Nanobody variants against a CesT family protein

The target was a Tir chaperone protein (CesT) family protein from Comamonadaceae: MERLEFERLCCDASAELGVADTGALGQGFGSTFRDVRFETSFDEAGDSFLLLAELGEIEESQRAAVYENMLIAQHMTWNRPSLRFGFDPERRKVMLCVEAHFGQQTGGAWLAKLMRAVAAQALEWRQTLLAGKVREGGLGHQA

The starting nanobody, numbered sequentially along its chain, was: QVQLQESGGGLVQPGGSLRLSCAASGTLGGFNAMGWYRQAPGKERELVASILGVLFTKYAESVEGRFTISRDNVKNTLYLQMNSLKPEDTAMYYCRDYFSNSWGQGTQVTVSS

Folding the sequences together gives this model.
Amino acid sequence: MERLEFERLCCDASAELGVADTGALGQGFGSTFRDVRFETSFDEAGDSFLLLAELGEIEESQRAAVYENMLIAQHMTWNRPSLRFGFDPERRKVMLCVEAHFGQQTGGAWLAKLMRAVAAQALEWRQTLLAGKVREGGLGHQA
Amino acid sequence: QVQLQESGGGLVQPGGSLRLSCAASGTLGGFNAMGWYRQAPGKERELVASILGVLFTKYAESVEGRFTISRDNVKNTLYLQMNSLKPEDTAMYYCRDYFSNSWGQGTQVTVSS
């Protein structure tokens, strides 16, 4: 996909989402939808792009449990679909990286639908995964 | 510890459909990492489908396009919609929560004419 085509795709998605700066996402700048910060990474050489979403901060008292659950999640998705968590050391936020492939459905509505789903996931995980509250039953420790 | 209870198994003819349910006990707080496994007599337990959040689903090659994993956070329930069932799908089906490594007791699915 050409760079100008990608910028138009992101602009159309941003307009559909009602984001004020519709140019930011396609140029690789931060763009916020429903309190979730998104960025893109695009290379004309590929058939895909990266959508990066800020999940949020880790609950400090639960940090070890959160890291273990993130590693469990990546392990369960090892061979397909691949999950990618990251941690931004400057902002101290967990990031989710989603690889999105161009295809017949590619367009502003398609990208907007993906961003809505990722935003919903991020809001849920802020209250659960990142807080260490993925379940309330006791975590059994076996020596 | 999460407790899991499967239901919805039964006897069905080839080409038929079933919907399995897995009810999770306790406050699930938007739990996100679950799966369905199956075990036929004399075989190892195998992954059928898994779900992580709303974005990441995985299926065994043998069920791709026929089975759909989904969840209902309001009801705290995991589902497996099984369509175009084959005799090879006959097994005990188990629900798993990955984060607690909890398993249900299973529900039997039998595909036979």

All structures and binding outcomes here came from computer prediction, and none was measured.

The first variant put isoleucine in place of Gly53 in the nanobody's CDR2 and tyrosine in place of Phe99 in CDR3. Gly53 had grazed target Gln121 and Trp125, while Phe99 had rested on target Asn69, Ile72, Ala73 and Val134. The variant was predicted to lose much of its affinity, and the starting design remained the template. No reliable binding pose emerged. Either a branched side chain in a tight space or a hydroxyl on a largely nonpolar patch could have been responsible.

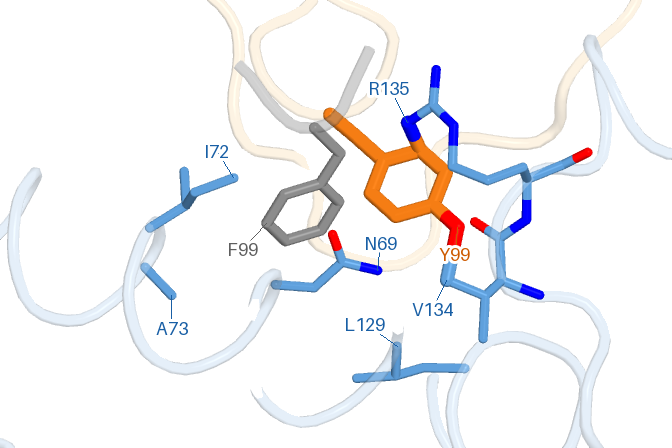
Tyrosine in place of Phe99 beside target Asn69, Ile72, Ala73 and Val134, with the old side chain gray, the new one orange and target residues blue. Each close-up shows one of several predicted models, with close polar atoms joined by dashes; the text goes by what most predictions agree on, which may be fewer bonds.

Leucine was tried in place of Gly29, a CDR1 residue that had brushed target Thr128. Predicted binding was enhanced, and this variant became the template. Leu29 made light contact with target Asn69, Thr128, Leu129 and Gly132, so it probably helped by covering surface that glycine could not reach.

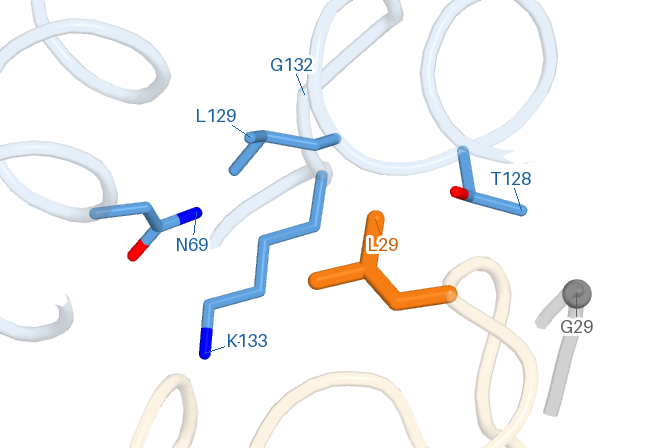
Leucine in place of Gly29, with target Asn69, Thr128, Leu129 and Gly132.

Next came tyrosine in place of Phe56 in CDR2 and proline in place of Asp97 in CDR3. In the template, Phe56 lay against target Thr77 and Pro81, and Asp97 had no lasting contact. Modelled binding trailed far behind that of the template, which was kept. The nanobody shifted, setting Tyr56 against target Met76, Thr77 and Leu83 and drawing its Phe99 away from target Asn69 and Leu129. Proline may have distorted CDR3, or the added hydroxyl may have suited its surroundings poorly.

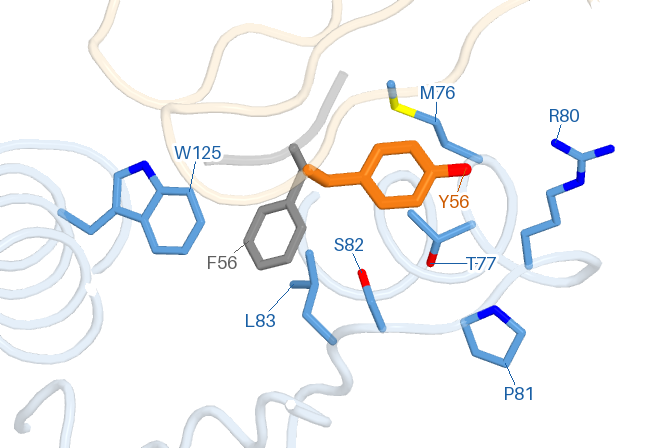
Tyrosine in place of Phe56, with target Met76, Thr77, Pro81 and Leu83.

Glutamate in place of Leu28 in CDR1 was paired with phenylalanine in place of Tyr98 in CDR3. Leu28 had skimmed target Thr128 and Val134, and Tyr98 had leaned on target Met76. In the computational screen, the pair was predicted to weaken binding and was dropped. Glu28 found no stable partner, and Phe98 still met Met76, but the pose moved and nanobody Ala33 lost its own contact with that methionine. The new charge and the missing hydroxyl were both plausible causes.

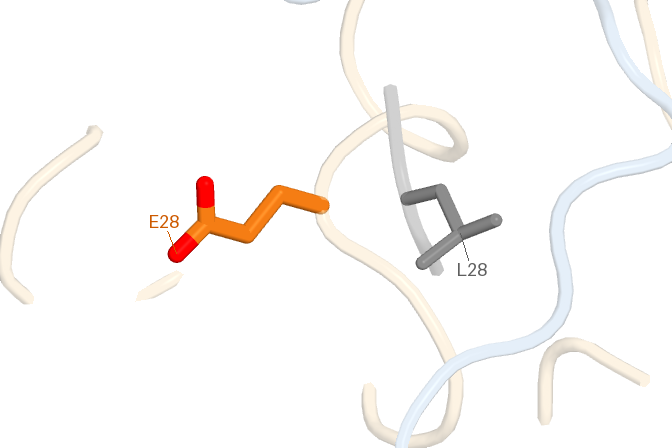
Glutamate in place of Leu28, with the old nanobody laid onto the new pose and no target residue close enough to draw.

Alanine in place of Tyr98 then removed the ring beside target Met76, with no other mutation. This variant was expected to lose a great deal of affinity, so the template stood. Ala98 still touched Met76, but the nanobody moved and its framework Asn73 lost a hydrogen bond to target Glu124. This suggested that the tyrosine helped set the orientation of the whole nanobody.

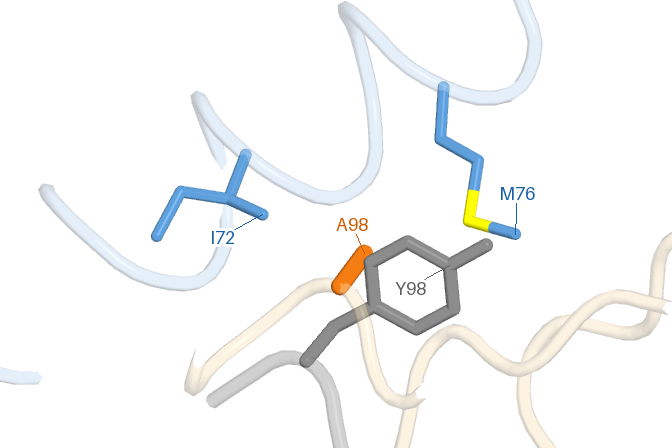
Alanine in place of Tyr98, with target Ile72 and Met76.

Another variant combined glycine in place of Leu28 and leucine in place of Phe31, both in CDR1, with isoleucine in place of Leu55 in CDR2. Leu28 had grazed target Thr128 and Val134, Phe31 had no regular partner, and Leu55 had sat against target Ala117 and Gln121. Computed binding was enhanced, and all three mutations entered the template. Gly28 brushed target Lys133, Leu31 stayed unengaged, and Ile55 lay on target Ala117 and Val118. Nanobody Leu52 also gained target Leu83, and Phe56 gained target Leu96 and Val98. Better hydrophobic seating of CDR2 was a likely reason, though no single mutation could be credited.

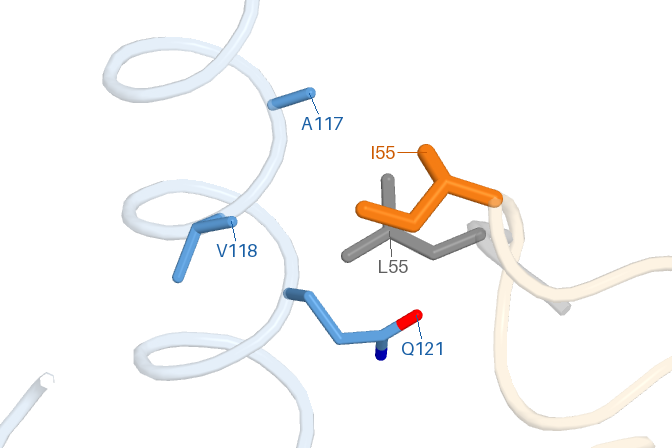
Isoleucine in place of Leu55, with target Ala117, Val118 and Gln121.

Valine went in place of Gly26, a CDR1 residue without lasting contacts, together with arginine in place of Tyr98, the neighbor of target Met76. Predicted binding fell far short of the template's, and neither mutation was kept. Val26 remained unengaged and Arg98 still met Met76, so the contacts did not explain the loss. A charged side chain may have been a poor substitute for a ring beside methionine.

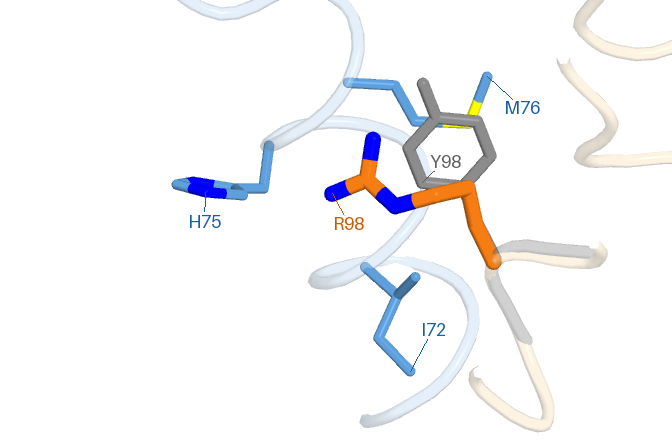
Arginine in place of Tyr98, with target Ile72, His75 and Met76.

Tyrosine in place of Phe56 returned, now with alanine in place of Phe99. By this point Phe56 nestled against target Leu83, Leu96, Val98 and Trp125, and Phe99 against target Asn69, Ile72 and Leu129. The screen predicted greatly weakened binding, and the template was unchanged. The variant could not be placed reliably on the target, perhaps because one hydrophobic patch received a polar group while the other lost its covering ring.

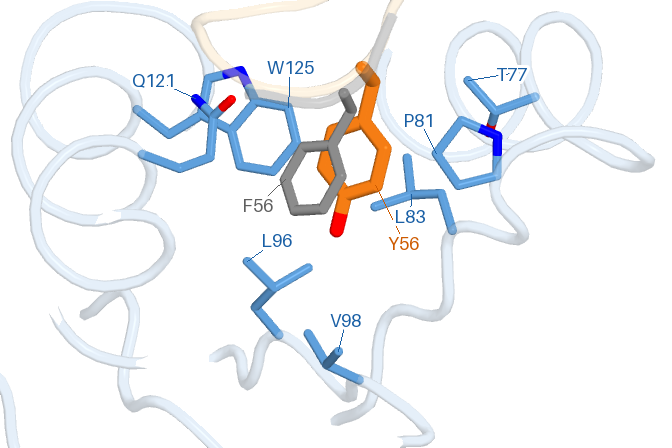
Tyrosine in place of Phe56, with target Leu83, Leu96, Val98 and Trp125.

Glutamine in place of Gly26 in CDR1 was combined with tyrosine in place of Ser100 in CDR3. Neither old residue had touched the target consistently. The variant was predicted to gain affinity and became the template. The new side chains formed no persistent contacts either, leaving the gain unexplained, although an effect on loop shape was possible.

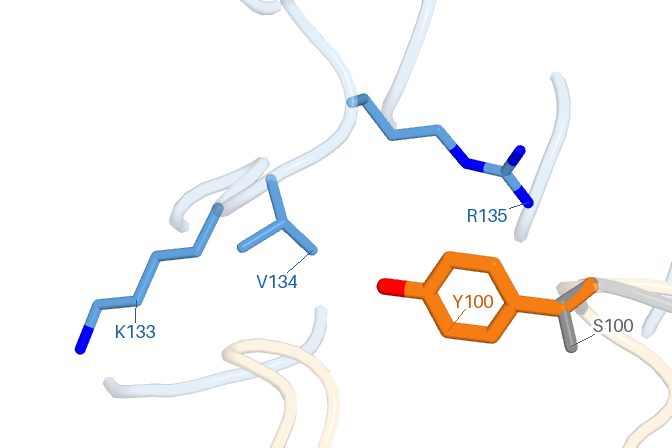
Tyrosine in place of Ser100, with target Lys133, Val134 and Arg135.

The following variant had isoleucine in place of Met34 in CDR1 and arginines in place of Gly53 and Thr57 in CDR2. All three had touched the target only lightly: Met34 at Met76, Gly53 at Gln121 and Trp125, and Thr57 at Pro81. Modelled binding was sharply diminished, and the mutations were discarded. There was no dependable pose to inspect. Crowding at position 53 would fit the earlier isoleucine result, but the other mutations could have contributed.

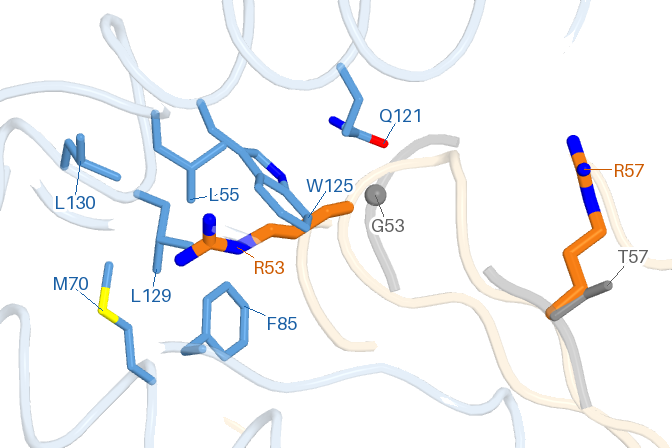
Arginines in place of Gly53 and Thr57, laid onto the earlier design's pose, with target Phe85, Gln121, Trp125 and Leu129.

Asparagine in place of Gly53 came with methionine in place of Phe99. The glycine had bordered target Gln121 and Trp125, and the phenylalanine had covered target Asn69, Ile72, Ala73 and Leu129. Predicted binding lagged far behind that of the template, which stayed. Again no trustworthy pose was found. Even a modest polar side chain may have been too large at 53, and flexible methionine may have replaced the flat ring poorly.

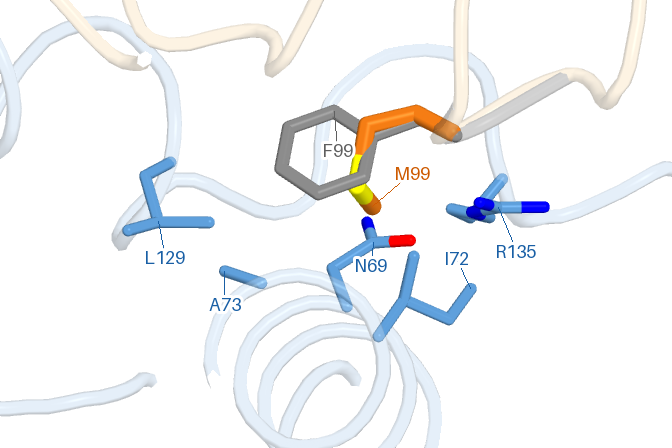
Methionine in place of Phe99, laid onto the earlier design's pose, with target Asn69, Ile72, Ala73 and Leu129.

Lysine was tested alone in place of Tyr98, which lay on target Met76. In the screen, it was predicted to weaken binding severely and was not retained. Lys98 kept that contact, but the pose changed. Nanobody Asn32 lost its hydrogen bonds to target Trp125 and Thr128, and Lys58 lost its bond to the backbone of target Met76. New contacts from nanobody Gly30 and Leu31 to Trp125 apparently did not compensate. As with alanine, simply reaching Met76 seemed insufficient to hold the interface in position.

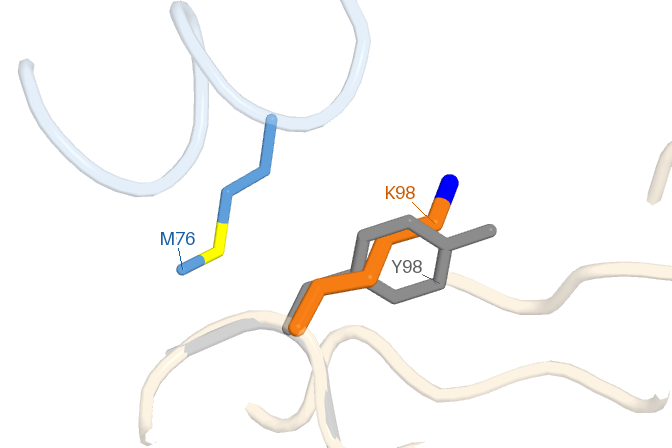
Lysine in place of Tyr98 beside target Met76, with the old nanobody laid onto the new pose.

Phenylalanine in place of Gly28 was paired with leucine in place of Tyr98. Gly28 had skimmed target Gln127, Thr128 and Val134, while Tyr98 had rested on target Met76. The variant was expected to lose much of its affinity, and the template was kept. Phe28 had no stable partner and Leu98 touched Met76. In an altered pose, nanobody Leu31 and Thr57 gained contacts, but Asn32 lost its hydrogen bonds and Ala33 left target Met76. Hydrophobicity alone was probably not enough at 98, although Phe28 may have shared the blame.

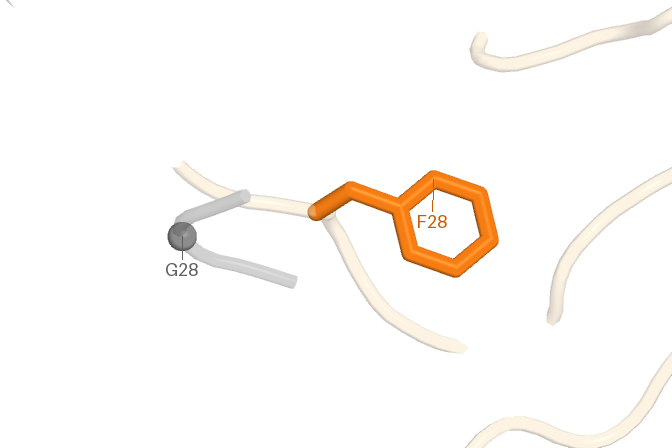
Phenylalanine in place of Gly28, with the old nanobody laid onto the new pose and no target residue near enough to show.

Leucine in place of Gly53 was then the sole mutation, at the point where CDR2 brushed target Gln121 and Trp125. Computed binding was greatly diminished, so the template kept glycine. No reliable pose remained. This variant isolated position 53 and suggested that the loop passed too close to the target helix to fit a larger residue, or needed a backbone shape that glycine adopts easily.

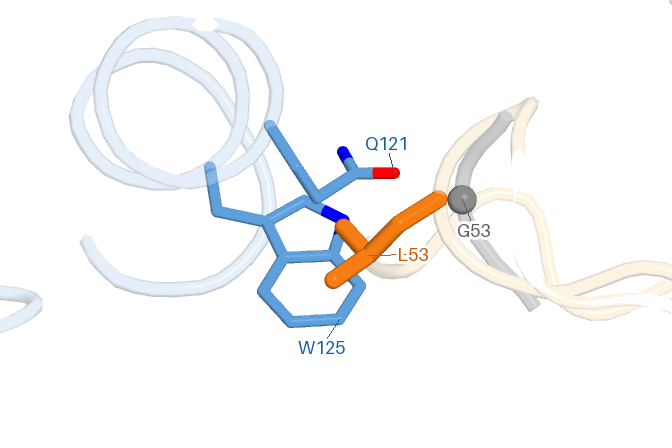
Leucine in place of Gly53, laid onto the earlier design's pose, with target Gln121 and Trp125.

Alanine in place of Ser50 in CDR2 was combined with arginine in place of Gly53 and valine in place of Tyr98. Ser50 had lightly touched target Met76, Tyr98 had pressed against it, and Gly53 had grazed target Gln121 and Trp125. Predicted binding trailed the template's by a wide margin, and none of the mutations was kept. No credible pose emerged. Replacing either Gly53 or Tyr98 had already been costly, so little could be inferred about Ala50.

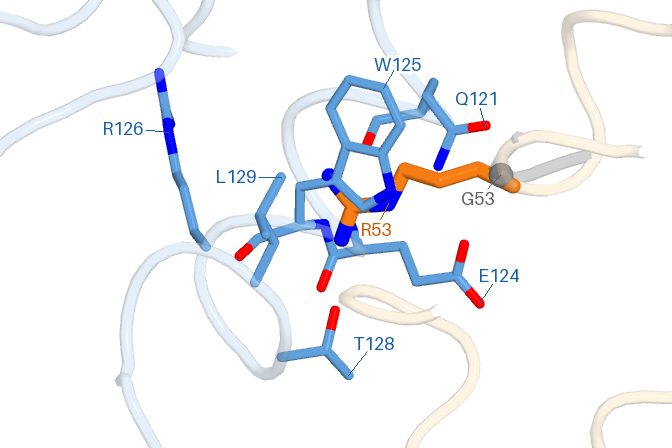
Arginine in place of Gly53, laid onto the earlier design's pose, with target Gln121, Glu124, Trp125 and Thr128.

Tyrosine was put in place of Asn32, the CDR1 residue that hydrogen-bonded to target Trp125 and Thr128. The screen predicted much weaker binding, and the template was retained. Tyr32 lay against target Trp125, Thr128, Leu129 and Val134 without those bonds. Nanobody Phe99 gained target Val134, but Lys58 lost its hold on the target's Met76 backbone and Arg80. Broader packing apparently could not replace well-placed hydrogen bonds.

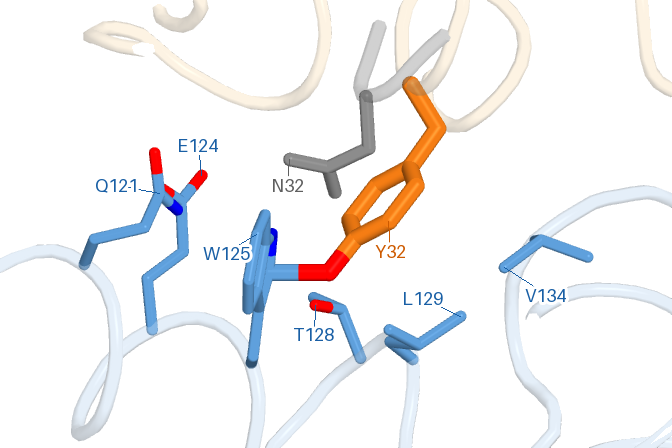
Tyrosine in place of Asn32, with target Trp125, Thr128, Leu129 and Val134.

The best design overall carried Gln26, Gly28, Leu29, Leu31, Ile55 and Tyr100, and was predicted, with a confidently modelled interface, to bind far better than the starting nanobody: QVQLQESGGGLVQPGGSLRLSCAASQTGLGLNAMGWYRQAPGKERELVASILGVIFTKYAESVEGRFTISRDNVKNTLYLQMNSLKPEDTAMYYCRDYFYNSWGQGTQVTVSS

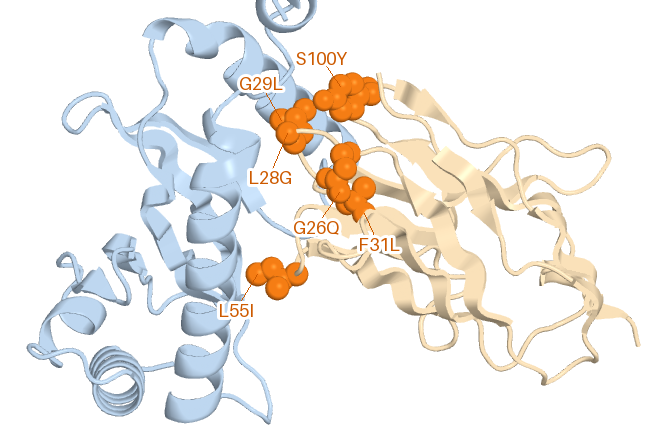
The final complex, with the target pale blue, the nanobody pale orange and side chains that differ from the start as orange spheres.

The predictions favored a hydrophobic CDR2, with Leu52 on target Ala73, Thr77, Leu83, Phe85 and Trp125, Ile55 on target Ala117 and Val118, and Phe56 on target Pro81, Leu83, Leu96, Val98 and Trp125. In CDR3 they favored tyrosine at 98, sharing target Met76 with nanobody Ala33, and phenylalanine at 99 over target Asn69, Ile72, Ala73 and Leu129. Polar contacts completed the modelled interface: nanobody Asn32 bonded to target Trp125 and Thr128, the Val54 backbone to target Gln121, Lys58 to the target's Met76 backbone, and framework Arg71 and Asn73 to target Glu124 through a salt bridge and a hydrogen bond.

The predictions argued against enlarging nanobody Gly53, replacing Tyr98, or trading the hydrogen bonds of Asn32 for aromatic bulk. Replacing Phe56 or Phe99 also looked unfavorable, though neither was mutated alone. Predicted gains came from leucine at 29 and from combinations of mostly peripheral mutations that left these central residues intact.